# Antibody mutations against a DUF4351 domain-containing protein

The target, a DUF4351 domain-containing protein from Massilimicrobiota timonensis: MCQAIRDYGKENLNKGKSIGRNEGIIQTLIKLLKSKLGHLSKDTLATIQSCTQEQLDSLTVHIFDINSEEDIFQFIL

The starting antibody Fv: VH: QVQLQQSAAELARPGASVKMSCKASGYTFDSRPIHWIKQRPGQGLEWIGYILPNGGYTEYNQKFRDKTTLTADKSSSTAYMQLSSLTSEDSAVYYCARLGNPSSFSGYWGQGTLVTVSA VL: QAVVTQESALTTSPGETVTLTCRSSTGADPTSQAFNWVQEKPDHLFTGLIGGNNKRVPGVPARFSGSLIGDKAALTITGAQTEDEAIYFCALDTDTDFVFGGGTKLTVL

The predicted pose of the binder on its target:
Amino acid sequence: MCQAIRDYGKENLNKGKSIGRNEGIIQTLIKLLKSKLGHLSKDTLATIQSCTQEQLDSLTVHIFDINSEEDIFQFIL
Amino acid sequence: QVQLQQSAAELARPGASVKMSCKASGYTFDSRPIHWIKQRPGQGLEWIGYILPNGGYTEYNQKFRDKTTLTADKSSSTAYMQLSSLTSEDSAVYYCARLGNPSSFSGYWGQGTLVTVSA
Amino acid sequence: QAVVTQESALTTSPGETVTLTCRSSTGADPTSQAFNWVQEKPDHLFTGLIGGNNKRVPGVPARFSGSLIGDKAALTITGAQTEDEAIYFCALDTDTDFVFGGGTKLTVL
Repeated sequence: MCQAIRDYGKENLNKGKSIGRNEGIIQTLIKLLKSKLGHLSKDTLATIQSCTQEQLDSLTVHIFDINSEEDIFQFIL
Repeated sequence: QVQLQQSAAELARPGASVKMSCKASGYTFDSRPIHWIKQRPGQGLEWIGYILPNGGYTEYNQKFRDKTTLTADKSSSTAYMQLSSLTSEDSAVYYCARLGNPSSFSGYWGQGTLVTVSA
Repeated sequence: QAVVTQESALTTSPGETVTLTCRSSTGADPTSQAFNWVQEKPDHLFTGLIGGNNKRVPGVPARFSGSLIGDKAALTITGAQTEDEAIYFCALDTDTDFVFGGGTKLTVL
């Protein structure tokens, strides 16, 4: 009983940290991309919102290679 | 080529629910949103919302938030829309569509699903 | 809530250049929003034409072009053809909304 409760608590905390980090990265990338490209379409916004951490890392690393909305999709394949 | 095949017409009573489908082919289903649009005679077109099948991310027009539920099944490449608590105002043709930024996969609409709500 | 307004009907002839317009109560600033264009042919046949104000969907004939003119979005058909007779909807894309205009019925005689 007590051990299972502690294990459940640690698992939920770690999941919360990962979700929070991804959300912060997503919002930052959206701001940067809007600064580069202007208005982002609903397809583009939805795609960024659903990116994995690996995909977000790819967008971050290649931010200076993104010059159109179409370029975004190339770096999250 | 991209195709969006929608389920057959629905006849339902007030207060019931209906769930319609949109089967996608010819592109990577997970990676792009499926939008849903309502068309009533004399009311034009209304955007309902979208679902991104990867992760199930959704956005709804506030008018439809309490009326509609969008889901997707990646294994069958099918998006679903459920309408609840049906009234005569829900009688319309409903479309699934690829919208947004232009690409080889944008601009395709399903053939529509007619929903008729009748007492 | 944005209000998107289009001409209700226009008539042109084969070979003519015709321009359909679309105005939003939110203006036309391309940094915060974009206009899309969709064609409806008989029996609910919908096809996307233009996204992002001026980006032609692949496969759409080159006679269709989109632009911003003053405070309006415009769809121009250069050299209209009889098969272009259809209803044309513009749609406004903002961060939070997607709003259709009432549609313009184009007749080609």

The site was largely helical, running from K34 through a loop bearing H39 and S41 into the helix carrying K42, D43 and A46, with E69, E70 and F73 alongside. The antibody initially surrounded K42 with aromatic and acidic side chains, while its light chain hydrogen-bonded to H39.

All structures and binding changes described here were computed predictions, not measurements. Numbering is sequential along each chain. Antibody residues are marked heavy or light, and unmarked residues belong to the target.

## Heavy P to K at position 33

The proline replaced here, in CDR-H1, lay against D43. The variant ranked far worse than the start and could not be placed reliably. Lysine might have paired with the aspartate, but the space probably suited only a compact residue.

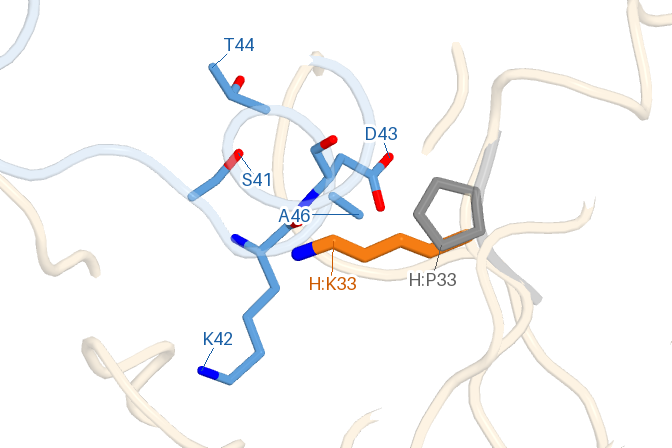
Heavy P to K at position 33 is overlaid on the earlier pose near K42 and D43, with the old side chain gray, the new one orange and target residues blue. Only one of the repeated predictions is pictured each time, with dashes for its possible hydrogen bonds; the text follows the consensus of the predictions, so the two can differ.

## Heavy Y to D at position 50 and G to F at 100; light F to M at 98

Heavy Y50 rested on K42 and A46, heavy G100 grazed S41 and D43, and light F98 contacted K42. Together the mutations ranked worse, leaving the pose uncertain. Removing two rings around K42 may have hurt, as may the added bulk near D43.

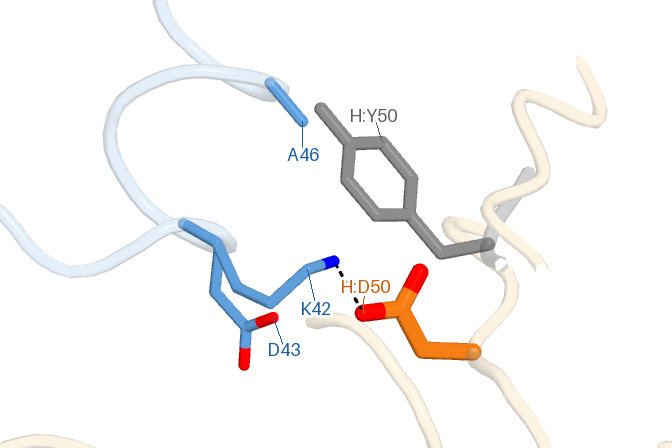
Heavy Y to D at position 50 is shown with K42, D43 and A46.

## Heavy Y to I at position 57

This CDR-H2 tyrosine leaned on A46. Isoleucine ranked better, and the variant became the working design. The new side chain packed against Q49 and S50, a turn further along the helix, suggesting that a shorter, branched hydrophobic group fitted this surface more closely.

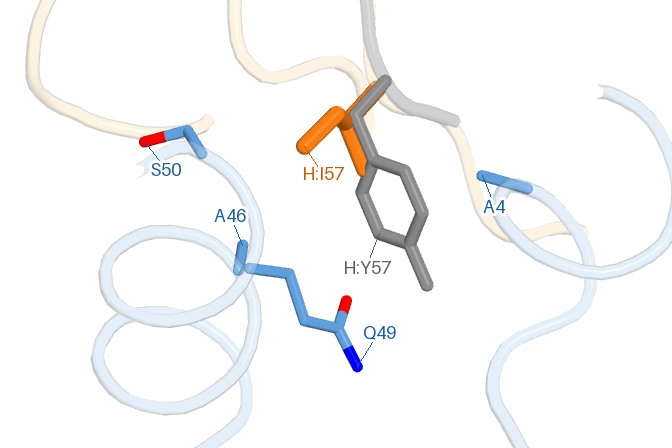
Heavy Y to I at position 57 is shown near A46, Q49 and S50, with the old binder overlaid on the new pose.

## Heavy R to K at position 32 and S to K at 103; light D to S at 97

Heavy R32 lay on F73, while heavy S103 brushed E70 and light D97 brushed K42. The combination ranked worse than the working design. Heavy K103 packed against E70 and light S97 remained marginal, but heavy K32 scarcely reached F73. Lysine lacks arginine's flat end for stacking on a ring, which may have contributed.

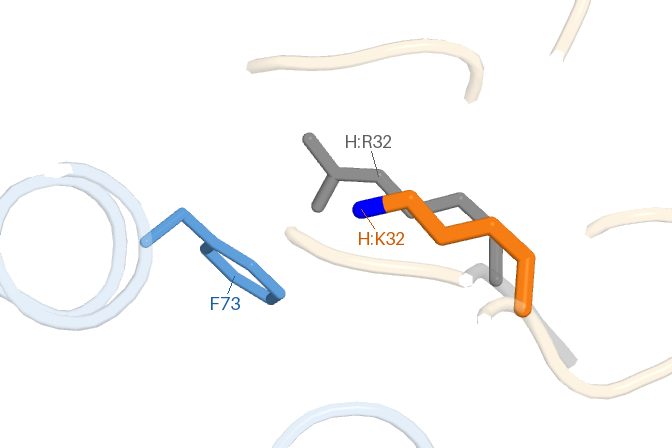
Heavy R to K at position 32 is shown beside F73.

## Light D to T at position 93

This CDR-L3 aspartate hydrogen-bonded to H39 through both backbone and side chain, and also to the backbone of K42. With threonine, the variant ranked far worse and had no dependable pose. A neutral, branched side chain probably could not reproduce the carboxylate's bonds.

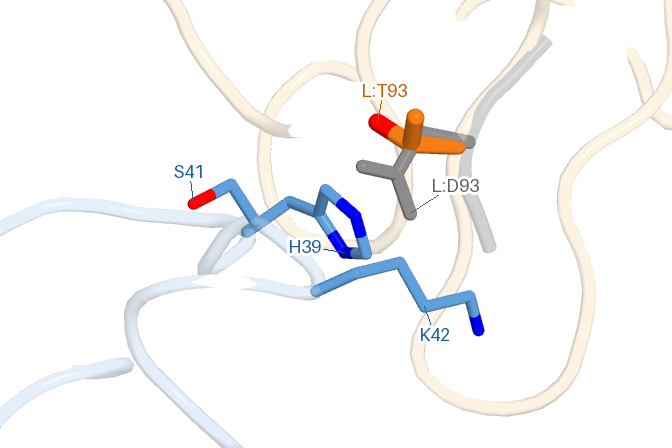
Light D to T at position 93 is overlaid on the earlier pose near H39, S41 and K42.

## Heavy P to F at position 33

The proline against D43 was exchanged this time for an aromatic residue. The result ranked far worse, and its placement was unresolved. Since lysine had fared similarly, the likely problem was excess size or the loss of proline's backbone constraint.

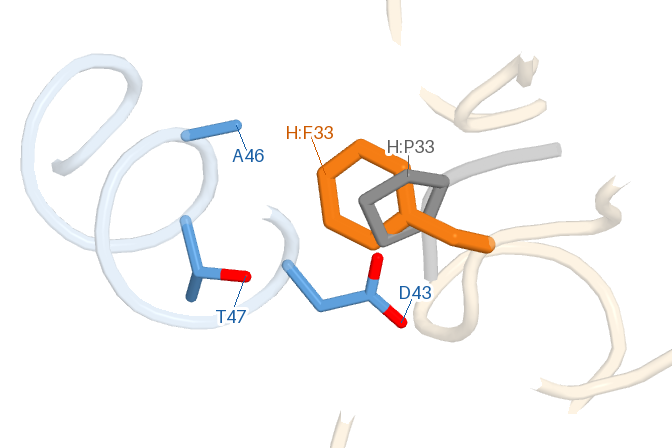
Heavy P to F at position 33 is shown with D43, A46 and T47.

## Heavy N to K at position 54 and N to S at 101; light D to V at 29

Heavy N54 skimmed S50, heavy N101 bonded to S41 through its backbone and touched E69, and light D29 had no lasting contact. This variant ranked worse.

Heavy K54 gained hydrogen bonds to Q55 and the S50 backbone, heavy S101 kept the old contacts, and light V29 remained unengaged. Light D93 formed a salt bridge with K42 but lost its bond to that residue's backbone, and light P30 and light S32 both released H39. The loosened hold on the loop may have outweighed the gains.

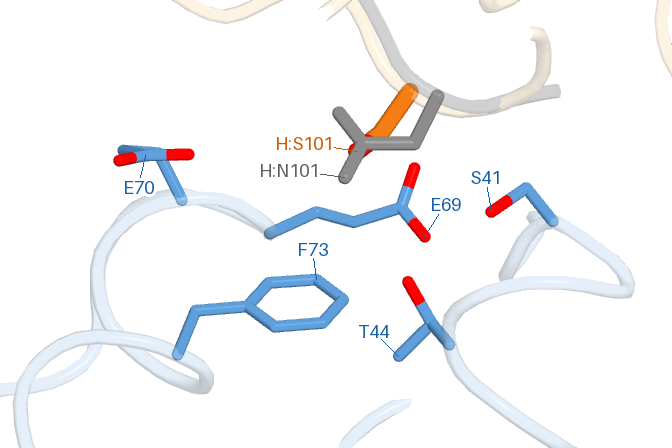
Heavy N to S at position 101 is shown with S41, E69, E70 and F73.

## Light D to W at position 95

The original aspartate formed a salt bridge with K34 and a backbone hydrogen bond to K42. Tryptophan ranked far worse. It kept the backbone bond and lay across K34 and L45, but this packing apparently could not replace the charge pair.

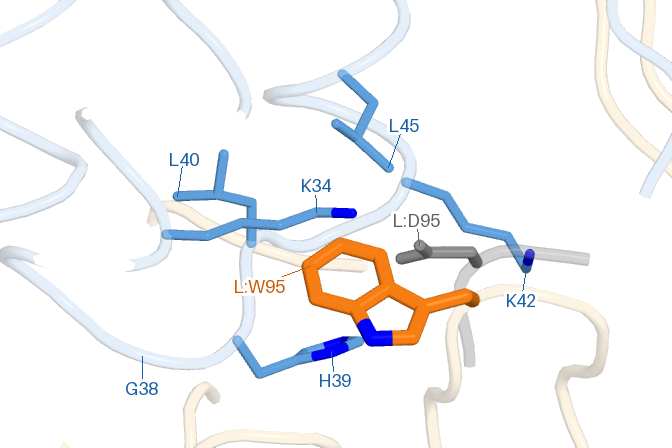
Light D to W at position 95 is shown with K34, K42 and L45.

## Heavy R to T at position 98 and P to V at 102; light D to T at 93

Heavy R98 paired with D43, heavy P102 grazed E70, and light D93 held H39 and the K42 backbone. The three mutations ranked far worse.

Heavy T98 lost contact, heavy V102 met S68, and light T93 only brushed H39 and S41. The pose shifted, taking heavy W47 and heavy Y50 off K42 and moving the latter from A46 to D43. The light mutation, already costly alone, could have accounted for much of the decline.

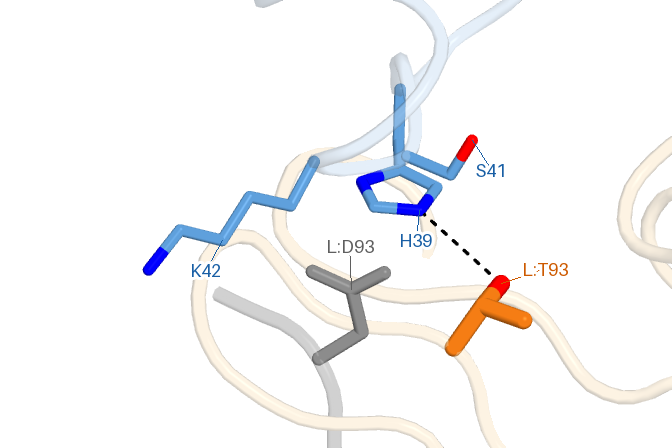
Light D to T at position 93 is shown with H39, S41 and K42.

## Heavy R to S at position 98; light D to E at 95 and D to T at 97

Heavy R98 and light D95 formed salt bridges with D43 and K34 respectively, while light D97 skimmed K42. The variant ranked worse.

Light E95 preserved its salt bridge and backbone bond, and light T97 stayed peripheral. Heavy S98 no longer reached D43, and light T94 lost its backbone bond to K42. Either loss may have mattered, despite a new bond from heavy S31 to T47.

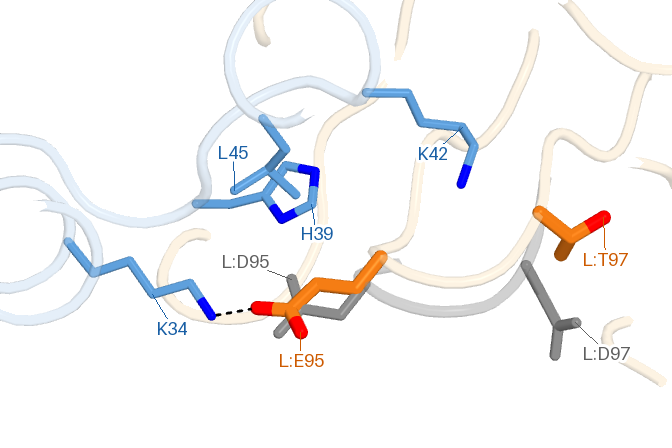
Light D to E at position 95 and D to T at 97 are shown with K34, H39 and K42.

## Heavy E to V at position 59; light Q to G at 33 and T to G at 96

Heavy E59 made a salt bridge with K42, whereas light Q33 and light T96 only grazed H39 and K42 respectively. This set ranked far worse.

Heavy V59 made no stable contact, and the glycines stayed marginal. Light D93 and light D97 gained bonds to K42, but heavy I57 left Q49 and S50, and light S32 released H39. Losing the charge partner was a plausible cause, as was added loop flexibility.

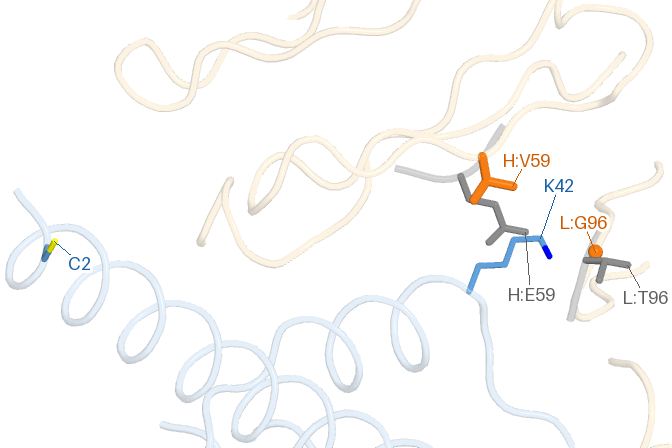
Heavy E to V at position 59 and light T to G at 96 are shown with C2 and K42.

## Heavy N to E at position 101

This CDR-H3 asparagine touched E69 and made a backbone bond to S41. Glutamate ranked about the same and was not kept. It packed on F73 but brought a negative charge close to D43, so the two effects may have cancelled.

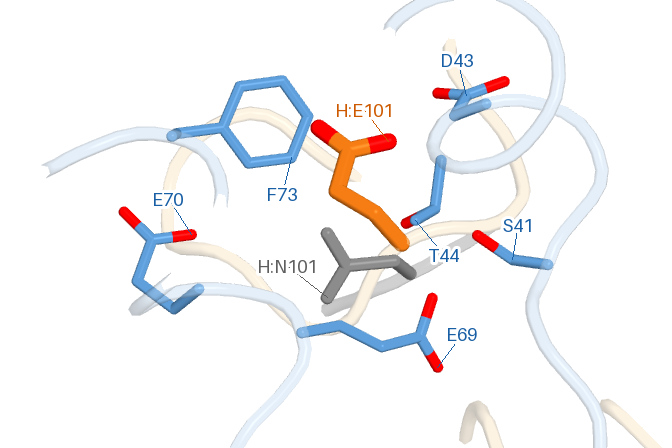
Heavy N to E at position 101 is shown with S41, D43 and F73.

## Heavy R to Y at position 32, N to K at 54 and G to A at 100

Heavy R32 rested on F73, and heavy N54 and heavy G100 lightly touched S50 and S41 respectively. The variant ranked better, and all three mutations entered the working design.

Heavy K54 packed on S50 and hydrogen-bonded to Q55, while heavy Y32 and heavy A100 had no persistent contacts. Heavy R98 lost its salt bridge to D43, but heavy N101 bonded there instead. Heavy E59 added packing on K42, and heavy P102 on E69. Lysine's longer reach may have helped, although the same mutation had appeared in a variant that ranked worse.

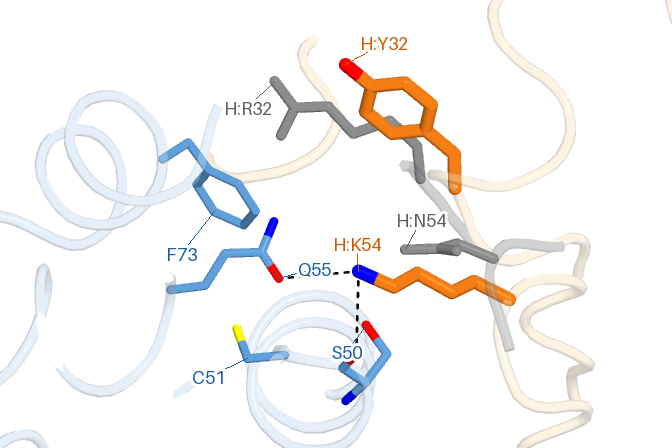
Heavy N to K at position 54 and R to Y at 32 are shown with S50, Q55 and F73.

## Heavy S to R at position 31 and P to G at 102; light T to A at 94

Heavy S31 brushed T47, heavy P102 lay against E69, and light T94 bonded to K42 through its backbone. This combination ranked better and was carried forward whole.

Light A94 kept the backbone bond. Heavy R31 only grazed T47, F73 and L77, and heavy G102 did likewise with S41, E69 and E70. These contacts did not explain the gain, though glycine may have let CDR-H3 settle more comfortably.

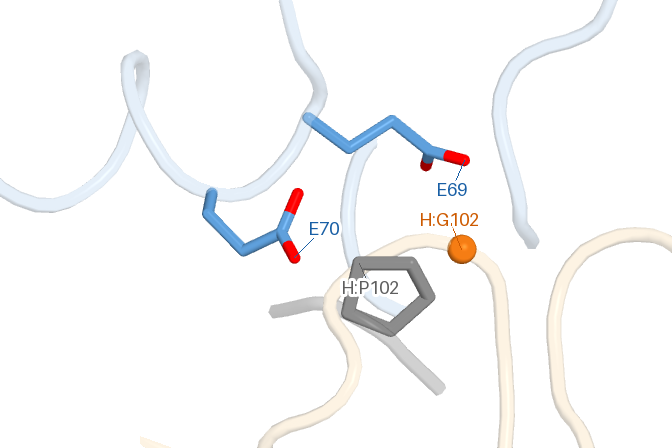
Heavy P to G at position 102 is shown with E69 and E70.

## Heavy G to A at position 102; light D to S at 97 and F to P at 98

Heavy G102 skimmed S41, E69 and E70. Light D97 grazed K42, and light F98 packed against it. The variant ranked far worse than the working design.

Heavy A102 pressed on E69 and F73, light S97 remained marginal, and light P98 still contacted K42. Heavy R31 gained packing on L77 and light T96 a backbone bond to K42, but light D93 lost its bond to the K42 backbone. Replacing an aromatic ring with proline may have distorted CDR-L3, although no mutation was tested alone.

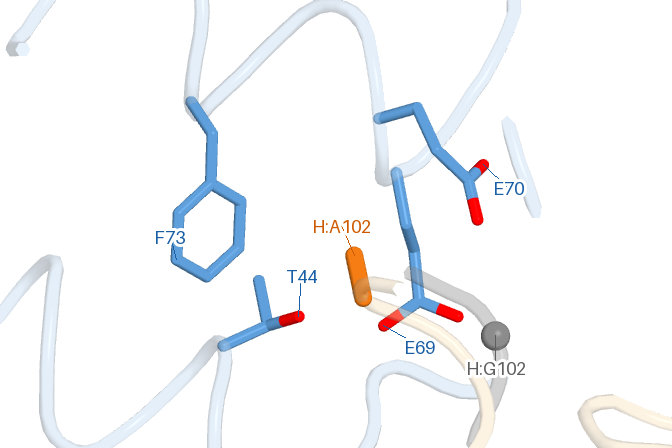
Heavy G to A at position 102 is shown near E69, E70 and F73, with the old binder overlaid on the new pose.

## Light P to R at position 30, K to A at 55 and A to P at 94

Light P30 shared a backbone hydrogen bond with H39, light K55 formed a salt bridge with E70, and light A94 bonded to K42 through its backbone. Together these mutations ranked far worse.

Light R30 kept its bond, but light A55 lost E70, and light P94, lacking a backbone NH, merely brushed H39 and K42. Heavy Y50 also left K42, and heavy I57 left Q49. New contacts from heavy R31 to L77 and light T96 to K42 apparently did not compensate.

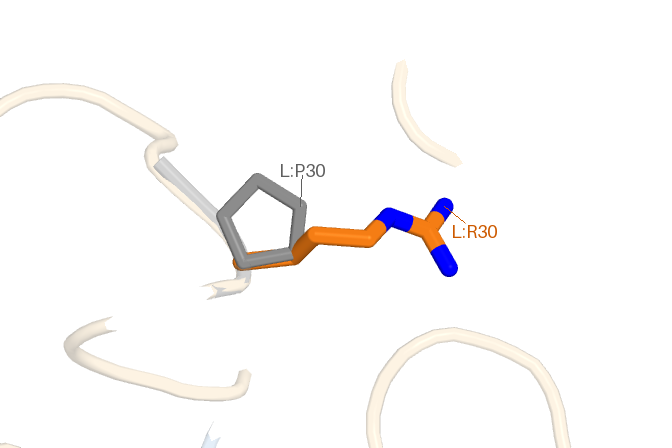
Light P to R at position 30 is shown with no target residue close enough to draw.

## The final design and the target's preferences

The best design overall was: VH: QVQLQQSAAELARPGASVKMSCKASGYTFDRYPIHWIKQRPGQGLEWIGYILPKGGITEYNQKFRDKTTLTADKSSSTAYMQLSSLTSEDSAVYYCARLANGSSFSGYWGQGTLVTVSA VL: QAVVTQESALTTSPGETVTLTCRSSTGADPTSQAFNWVQEKPDHLFTGLIGGNNKRVPGVPARFSGSLIGDKAALTITGAQTEDEAIYFCALDADTDFVFGGGTKLTVL

It ranked far better than the start, with a confidently predicted interface. It carried heavy R31, Y32, K54, I57, A100 and G102, plus light A94. In this final model, heavy Y32 did pack on F73.

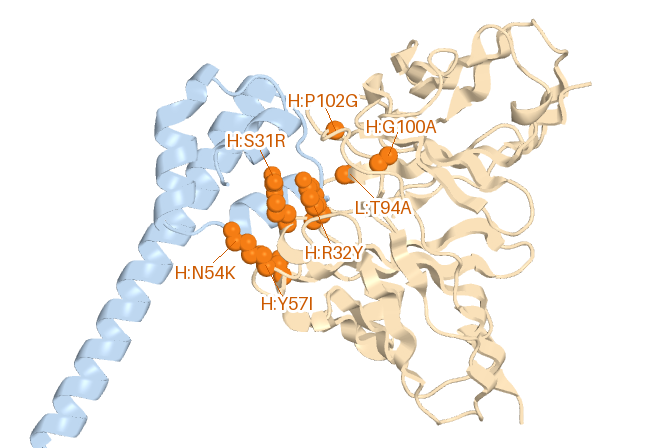
The final complex is shown with the target pale blue, the binder pale orange and side chains that differ from the start as orange spheres.

The predictions favored enclosing K42 with aromatic rings at heavy W47, heavy Y50 and light F98, and a carboxylate at heavy E59. They favored aspartate at light position 93 for H39 and the K42 backbone, and an acid at light position 95 for K34, supported by backbone bonds from light P30, S32 and A94.

Along the helix, the preferred arrangement placed compact heavy P33 against D43, with heavy H35 and heavy N101 supplying hydrogen bonds, and branched heavy I57 against Q49 and S50. Heavy K54 reaching Q55 and light K55 pairing with E70 also featured, though neither was tested alone.

The clearest changes to avoid for predicted binding were long or bulky residues at heavy position 33, threonine at light position 93 and tryptophan at light position 95. Combinations that removed charge partners or put proline into CDR-L3 were also disfavored, even when they gained contacts elsewhere.